# Tuning an antibody Fv against a bacterial HMA domain

A glutamate on one of the target's helices sits right against the antibody's CDR-H2 loop, taking hydrogen bonds from both its backbone and its side chains. The target is a bacterial HMA domain-containing protein, and the binder is an antibody Fv.

Target sequence: MNDLTFAVSGLTCQGCVRSVTKAIQKSDPQAQVEVNLDEMKLKAQTQLSAAELQARIEAAGFSGHEIAV

Starting Fv: VH: QVHLVQSGSELKKPGASVKVSCKASGYTITKNLIKWVRQAPGQGLEWMGWIFSSTGFTAYAQGFTGRFVFSLDTSVDTAFLEISSLKTEDTGIYYCATIIYDPSPYSPSGDGYFDVWGRGTLVTVSS VL: QSVLTQPPSASGTPGQSVNISCSGSSSNIGSTNVYWYQQLPGTAPKLLIYRNNNRPSGVPDRFSGSKSDTSASLAISGLRSEDEADYYCATYDDDTDEELFGGGTKLTVL

In silico complex, binder last:
């Protein structure tokens, strides 16, 4: 179980949050995803690695990179 | 440098099986996903699917949901594609590719994200 | 339809510019990132454009990508004989959760 935080582009609405959350949960159904729209940050508790989480974010049409918090 | 080293070409008869290997070298790559892509002779690229090493999540493209199996052996940083009950239309080049997250200042991408492709494995199925 | 449509061929003379189109749908190009690959004869594909309009290190700036609505375009300016290759667009389809490749465009430099 990993705690990952990403700075993401294009997260400007709740529809975007639902879309990216759904994409992550396809590859890890137990992933817990929390998005701060004001900061454009995504936090995930997931079994996915950072590279795998980034791949799900990319597949949902967004871009991002891991940040240390 | 990260490399994906694929096993050598295979000549098989219809009905046989083949197992193509894809070994990661130079970085911890088996904690990443692996994509498989087929290219039949003279044809375009076909996404076959992917496997995520951390969760075991595996998805196959619609045309590849039968005789094709992806697997990983993380102890040797190697991905495998196994094709059973080979048919002549399975003839083609099989590529593995991965997505690398490398935040180092020497990353080829400015944001630490890029992909790497193996050179391909030719599988020829003829009677 | 979960298909990316590219013209099967394109051509130009050295020094000219060409555009290679890629048509998709709202569930793929309209919703997700577009990637372009160059495949030189006898070689593996090489990433040319990522995230719609970005070039990896080492890709000349005469290659550029764009997208609008459900279509994408690869532009190649200042054509050279070494640009003769097959070019593929790729994207994810968020309905099927599959990566799609276009059918490829064979570029001939005359």
């Amino acid at each position: 179980m990993n705690d990952l935080t990403f700075a993401v582009s294009g997260l400007t609405c709740q529809g975007c949050v639902r879309s990216v959350t759904k994409a992550i949960q396809k590859s890890d159904p137990q992933a817990q995803v929390e998005v701060n729209l004001d900061e454009m940050k995504l936090k995930a508790q997931t079994q996915l690695s950072a590279a795998e989480l980034q791949a799900r974010i990319e597949a949902a049409g967004f871009s991002g990179h891991e940040i240390a918090v | 440098q990260v490399h994906l080293v694929q096993s050598g070409s295979e000549l098989k008869k219809p009905g046989a099986s083949v197992k193509v290997s894809c070994k990661a070298s130079g970085y911890t790559i088996t904690k990443n996903l692996i994509k498989w892509v087929r290219q039949a002779p003279g044809q375009g690229l076909e996404w076959m699917g992917w496997i995520f090493s951390s969760t075991g999540f595996t998805a196959y493209a619609q045309g590849f949901t039968g005789r094709f199996v992806f697997s990983l052996d993380t102890s040797v940083d190697t991905a495998f594609l196994e094709i059973s009950s080979l048919k002549t239309e399975d003839t083609g080049i099989y590529y593995c590719a991965t997505i690398i997250y490398d935040p180092s200042p020497y990353s080829p991408s400015g944001d630490g994200y890029f992909d790497v492709w193996g050179r391909g494995t030719l599988v020829t199925v003829s009677s | 339809q979960s298909v990316l449509t590219q013209p099967p061929s394109a051509s130009g003379t050295p020094g000219q510019s060409v555009n290679i189109s890629c048509s998709g749908s709202s569930s793929n190009i309209g919703s997700t990132n577009v990637y372009w690959y160059q495949q030189l004869p006898g070689t593996a594909p090489k990433l040319l454009i990522y995230r719609n309009n970005n070039r990896p290190s080492g890709v000349p700036d005469r290659f550029s990508g764009s997208k609008s609505d459900t279509s994408a375009s690869l532009a190649i300016s200042g054509l050279r004989s070494e640009d003769e290759a097959d070019y593929y667009c790729a994207t994810y389809d968020d309905d099927t959760d599959e990566e799609l490749f276009g059918g490829g465009t064979k570029l001939t430099v005359l």

Every structure and effect below comes from a prediction model, so real binding may differ. HC and LC mark the antibody's heavy and light chains, and numbering runs sequentially along each chain, with no antibody scheme.

The glutamate is target E52, and R56 and E58 lie further along its helix. Each round makes one or more swaps in the reference, meaning the best design so far.

## Round 1: HC T55Q and LC R51T

HC T55, in CDR-H2, hydrogen-bonds to the backbone of target S27 and rests against D28, Q47 and L48. LC R51, in CDR-L2, forms a salt bridge with target E58 and touches S63.

The pair underperforms badly in silico, so the starting design stays. The model cannot place the variant reliably. Glutamine may be too long for the threonine's niche, and threonine cannot replace the arginine's charge, but either swap could be responsible.

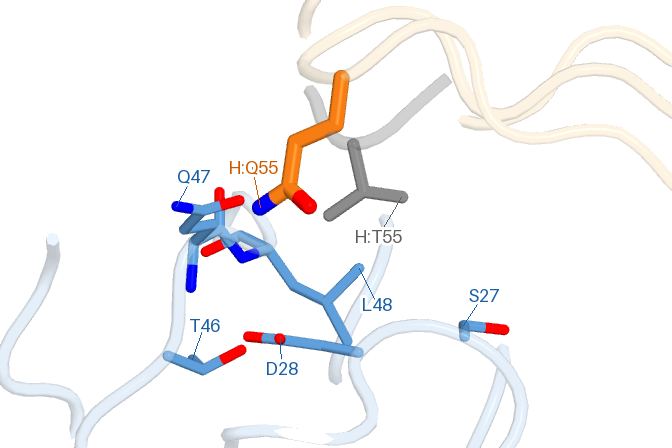
HC T55Q overlaid on the reference pose near target S27, D28, Q47 and L48, with the old side chain gray, the new one orange and target residues blue. In every panel, a dashed line is a polar contact in that particular model; the discussion ignores those that don't recur across predictions.

## Round 2: LC S31T

LC S31, in CDR-L1, only grazes target A60 and G61.

The calculation shows no real preference, and the swap is not kept. Threonine makes the same faint contacts, while HC Y101 picks up target Q54. The added methyl probably has little to press against at this edge of the interface.

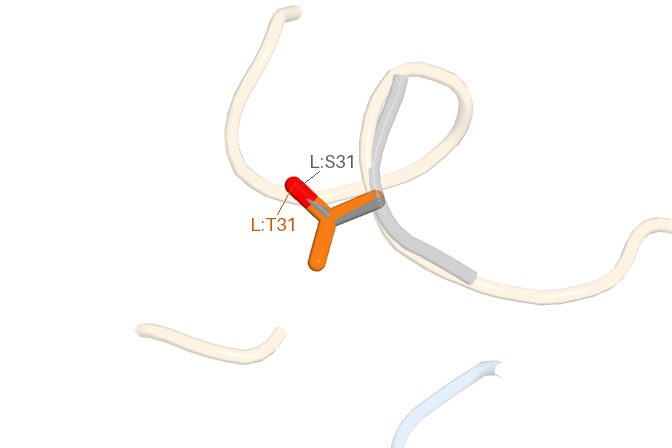
LC S31T, with no target residue near enough to draw.

## Round 3: HC F57Y

HC F57, in CDR-H2, lies against target K26 and S27 at the end of a helix.

This swap is predicted to improve binding and becomes the reference. Tyrosine keeps the same contacts, and LC N33 gains a hydrogen bond to the backbone of target E58. A hydroxyl may suit these polar neighbours, but it forms no bond of its own to the target, so the local contacts don't explain the gain.

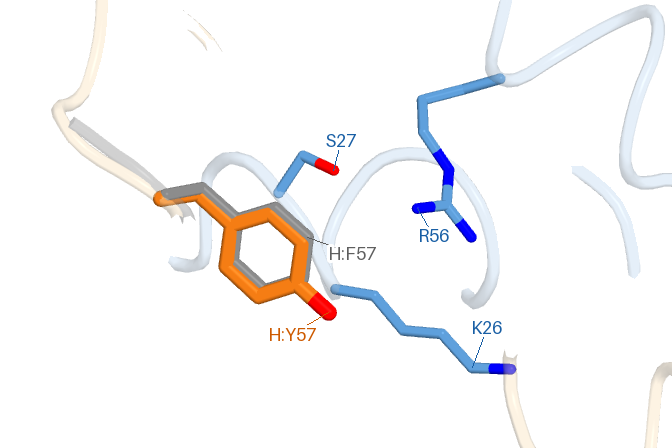
HC F57Y beside target K26, S27 and R56.

## Round 4: HC N32L and HC S54D

HC N32, in CDR-H1, brushes target S49, A51 and E52. HC S54, in CDR-H2, touches target L48 and hydrogen-bonds to E52 through both backbone and hydroxyl.

The modelled interaction gets much weaker, and both swaps are dropped. No dependable binding arrangement emerges. Aspartate would put a negative charge beside E52, a plausible source of repulsion, though this round cannot separate that from the leucine's effect.

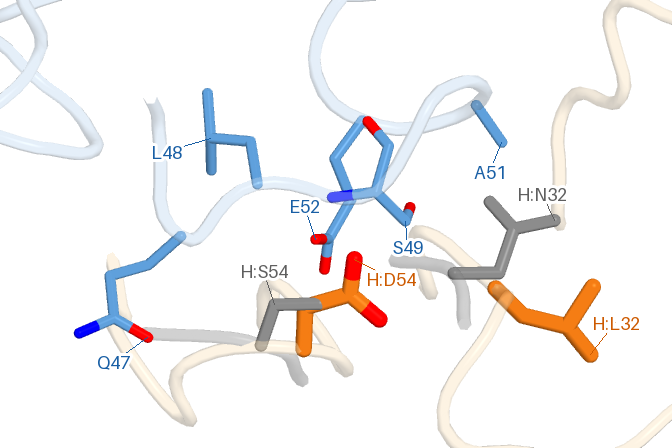
HC S54D and HC N32L overlaid on the reference pose near target L48, S49, A51 and E52.

## Round 5: HC S54Y and LC N33K

HC S54 is the serine bonded to target E52. LC N33, in CDR-L1, hydrogen-bonds to the side chain and backbone of target E58 and the backbone of F62, and touches G61.

The calculation strongly disfavors the combination, leaving the reference unchanged. The variant's position on the target is uncertain. Tyrosine may be too bulky for the serine's spot, and lysine, despite complementing E58 in charge, may overshoot the asparagine's partners. Neither effect is isolated here.

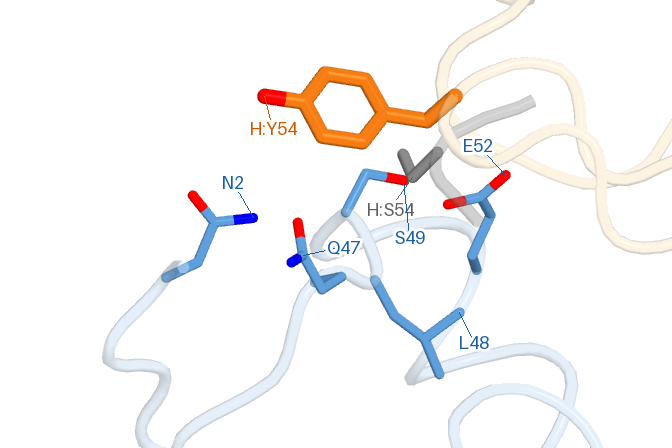
HC S54Y overlaid on the reference pose near target Q47, L48, S49 and E52.

## Round 6: HC K31G and LC T32I

HC K31, in CDR-H1, hydrogen-bonds to target S49 through its backbone. LC T32, in CDR-L1, skims target A59, A60 and G61.

Together they outperform the reference in silico, and both are carried forward. Glycine keeps the backbone bond, and isoleucine settles against target G61. LC N33 trades its G61 contact and its bonds to the E58 and F62 backbones for a bond to S63. LC R51 gains a bond to the target G64 backbone, and HC W50 reaches target A55.

Isoleucine plausibly suits the exposed, small-residue surface around G61, and the lysine side chain looks dispensable. The credit still belongs to the pair.

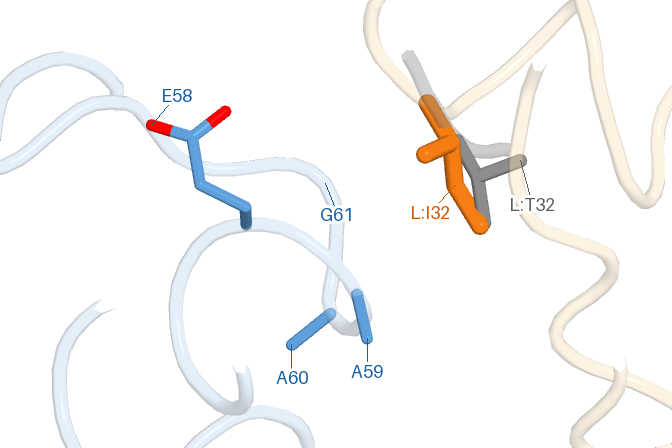
LC T32I beside target E58, A59, A60 and G61.

## Round 7: HC S54D

HC S54 still engages target E52 with its backbone and hydroxyl, and this time it changes alone.

Aspartate is predicted to impair binding severely and is discarded. The model finds no trustworthy docking. The likely reason is that a hydrogen-bond donor has become a carboxylate facing another carboxylate. This swap could account for round 4 by itself, so HC N32L remains an open question.

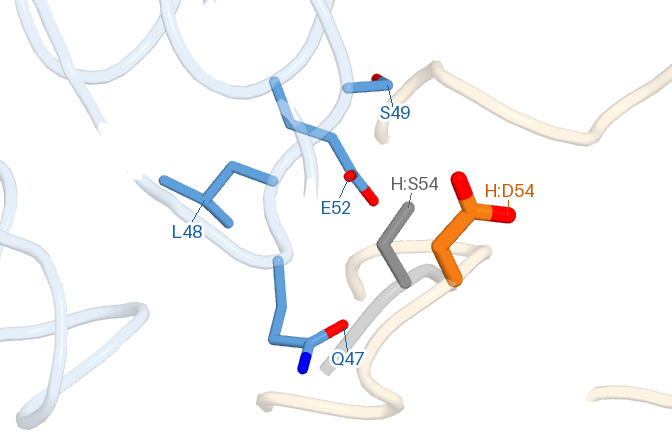
HC S54D overlaid on the reference pose near target Q47, L48, S49 and E52.

## Round 8: HC G31T and LC N33F

HC G31 holds the backbone bond to target S49, while LC N33 hydrogen-bonds to target E58 and S63.

In silico, the variant falls far below the reference, which stays. Threonine preserves the S49 bond. Phenylalanine leans on target F62 and S63 but cannot make the asparagine's hydrogen bonds. The contacts of LC I32 with target G61 and HC W50 with target A55 also disappear. Losing a polar partner for E58 is the more obvious suspect, although the threonine may contribute.

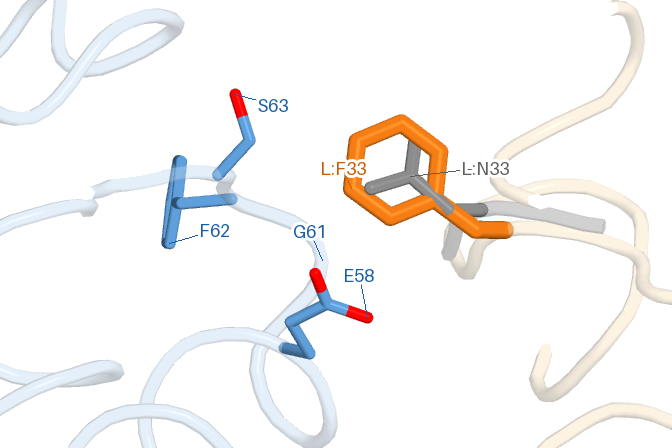
LC N33F beside target E58, G61, F62 and S63.

## Round 9: HC S53A

HC S53, like its neighbour, bonds to target E52 through both backbone and side chain.

Predicted binding is essentially unchanged, and serine stays. Alanine keeps the backbone bond and gives up the hydroxyl's, while HC W50 loses target A55. The main chain seems to do the useful work at this position.

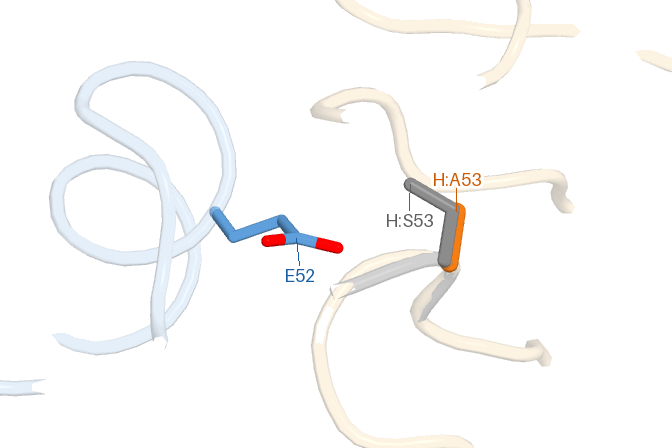
HC S53A beside target E52.

## Round 10: LC D97L

LC D97, in CDR-L3, forms salt bridges with target K26 and R56.

With leucine, the modelled interaction becomes far weaker, so aspartate is retained. The model no longer settles on a clear complex. Leucine has a similar shape but no charge, which suggests that this basic patch needs an acidic partner.

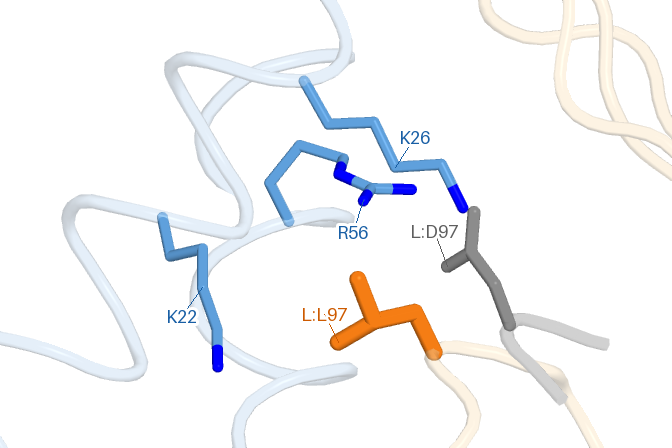
LC D97L beside target K22, K26 and R56.

## Round 11: LC Y35T

LC Y35, in CDR-L1, donates a hydrogen bond to target E58.

The variant performs about as well as the reference in silico and is not adopted. Threonine makes no lasting contact with the target. LC R51 also loses its close packing with target E58, and HC W50 its contact with target A55. E58 still has LC N33 and the arginine's charge, which may make the tyrosine's bond redundant.

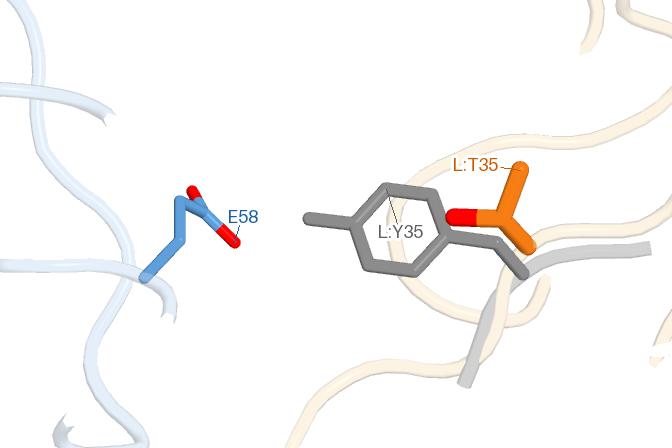
LC Y35T near target E58.

## Round 12: HC S53K and HC S54D

These adjacent serines both hydrogen-bond to target E52, each using backbone and hydroxyl.

The double swap is heavily disfavored by the calculation and is set aside. Its binding mode is unresolved. Lysine could in principle pair with E52 or offset the new aspartate, but no rescue appears. Since HC S54D is so damaging alone, this says little about the lysine.

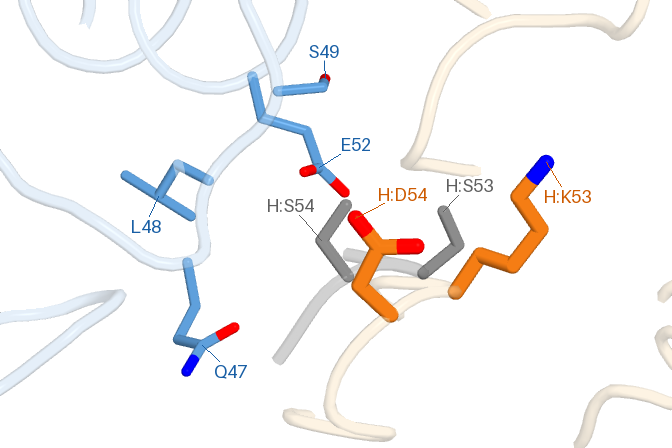
HC S54D and HC S53K overlaid on the reference pose near target Q47, L48, S49 and E52.

## Round 13: HC T55A and HC Y57F

HC T55 bonds to the target S27 backbone and nestles against D28, Q47 and L48. HC Y57 covers target K26 and S27.

The pair is predicted to impair binding sharply, and the reference holds. No reliable placement is found. The starting design docks with phenylalanine at HC 57, so suspicion falls on alanine, which lacks the threonine's hydroxyl and some of its bulk. That fits round 1, though HC T55 is not changed alone in either round.

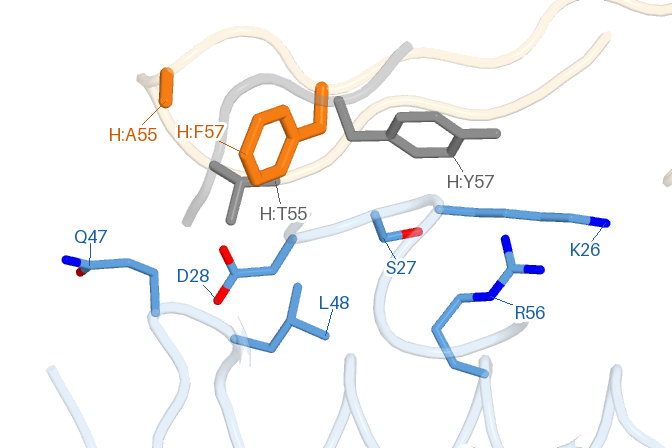
HC Y57F and HC T55A overlaid on the reference pose near target K26, S27, D28, Q47 and L48.

## Round 14: LC Y92H

LC Y92, in CDR-L3, rests on target A59.

The modelled interaction gets stronger, making this the new reference. Histidine keeps the A59 contact, and HC W50 lets go of target A55. A smaller, more polar ring may fit better near target R56, but no new contact accounts for the improvement.

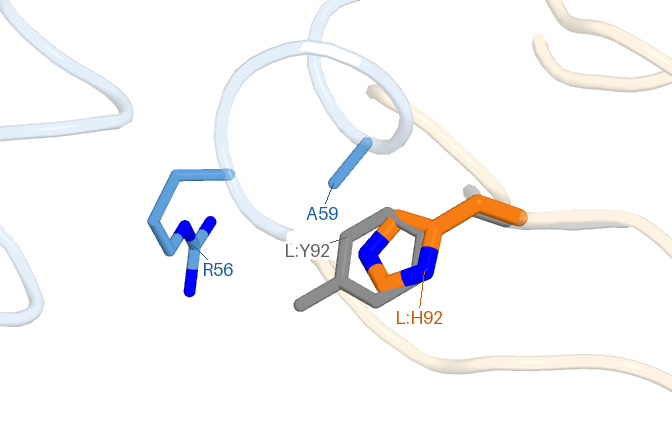
LC Y92H beside target R56 and A59.

## Round 15: HC Y113F

HC Y113, in CDR-H3, lies against target A51, Q54 and H65.

The calculation rates the two rings about equally, so tyrosine stays. Phenylalanine keeps target A51 and Q54, loses H65 and picks up F6 and A50. The ring seems to matter more than its hydroxyl.

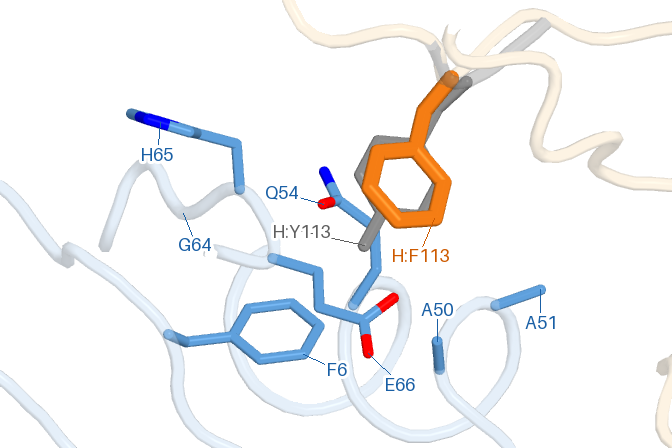
HC Y113F among target F6, A50, A51, Q54 and H65.

## What this target wants

The best design is the round 14 reference, which carries HC K31G, HC F57Y, LC T32I and LC Y92H. It far outperforms the start in silico, with a confidently modelled interface.

Final Fv: VH: QVHLVQSGSELKKPGASVKVSCKASGYTITGNLIKWVRQAPGQGLEWMGWIFSSTGYTAYAQGFTGRFVFSLDTSVDTAFLEISSLKTEDTGIYYCATIIYDPSPYSPSGDGYFDVWGRGTLVTVSS VL: QSVLTQPPSASGTPGQSVNISCSGSSSNIGSINVYWYQQLPGTAPKLLIYRNNNRPSGVPDRFSGSKSDTSASLAISGLRSEDEADYYCATHDDDTDEELFGGGTKLTVL

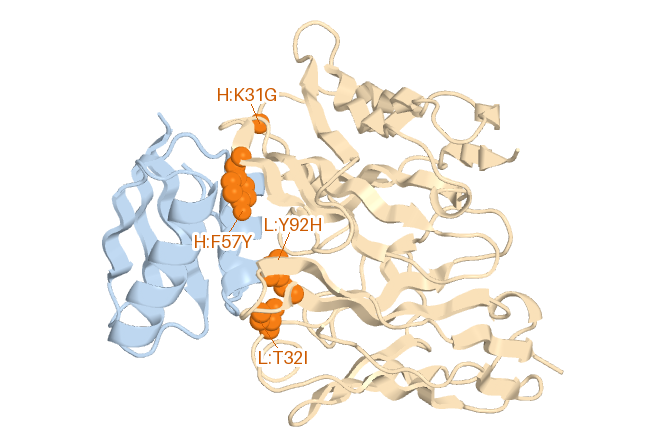
The final complex, with the target pale blue, the binder pale orange and side chains that differ from the start as orange spheres.

The predictions favor preserving the polar anchors. Target E52 wants backbone hydrogen bonds from CDR-H2 and a small, neutral donor at HC 54. Target K26 and R56 want an acid at LC 97. These have the clearest support, since single swaps at either position are very costly in the model. Paired swaps also argue, less firmly, for threonine at HC 55 by target S27, and for LC N33 and LC R51 around target E58.

Around those anchors, the calculation favors tyrosine at HC 57 over target K26 and S27, histidine at LC 92 against target A59, and the combination of glycine at HC 31 with isoleucine at LC 32. It tolerates LC S31T, LC Y35T, HC S53A and HC Y113F individually, so not every hydroxyl is needed.

On these predictions, avoid placing a negative charge beside target E52 or removing the one facing target K26 and R56. Be wary, too, of bulky replacements for the short polar residues at HC 54, HC 55 and LC 33.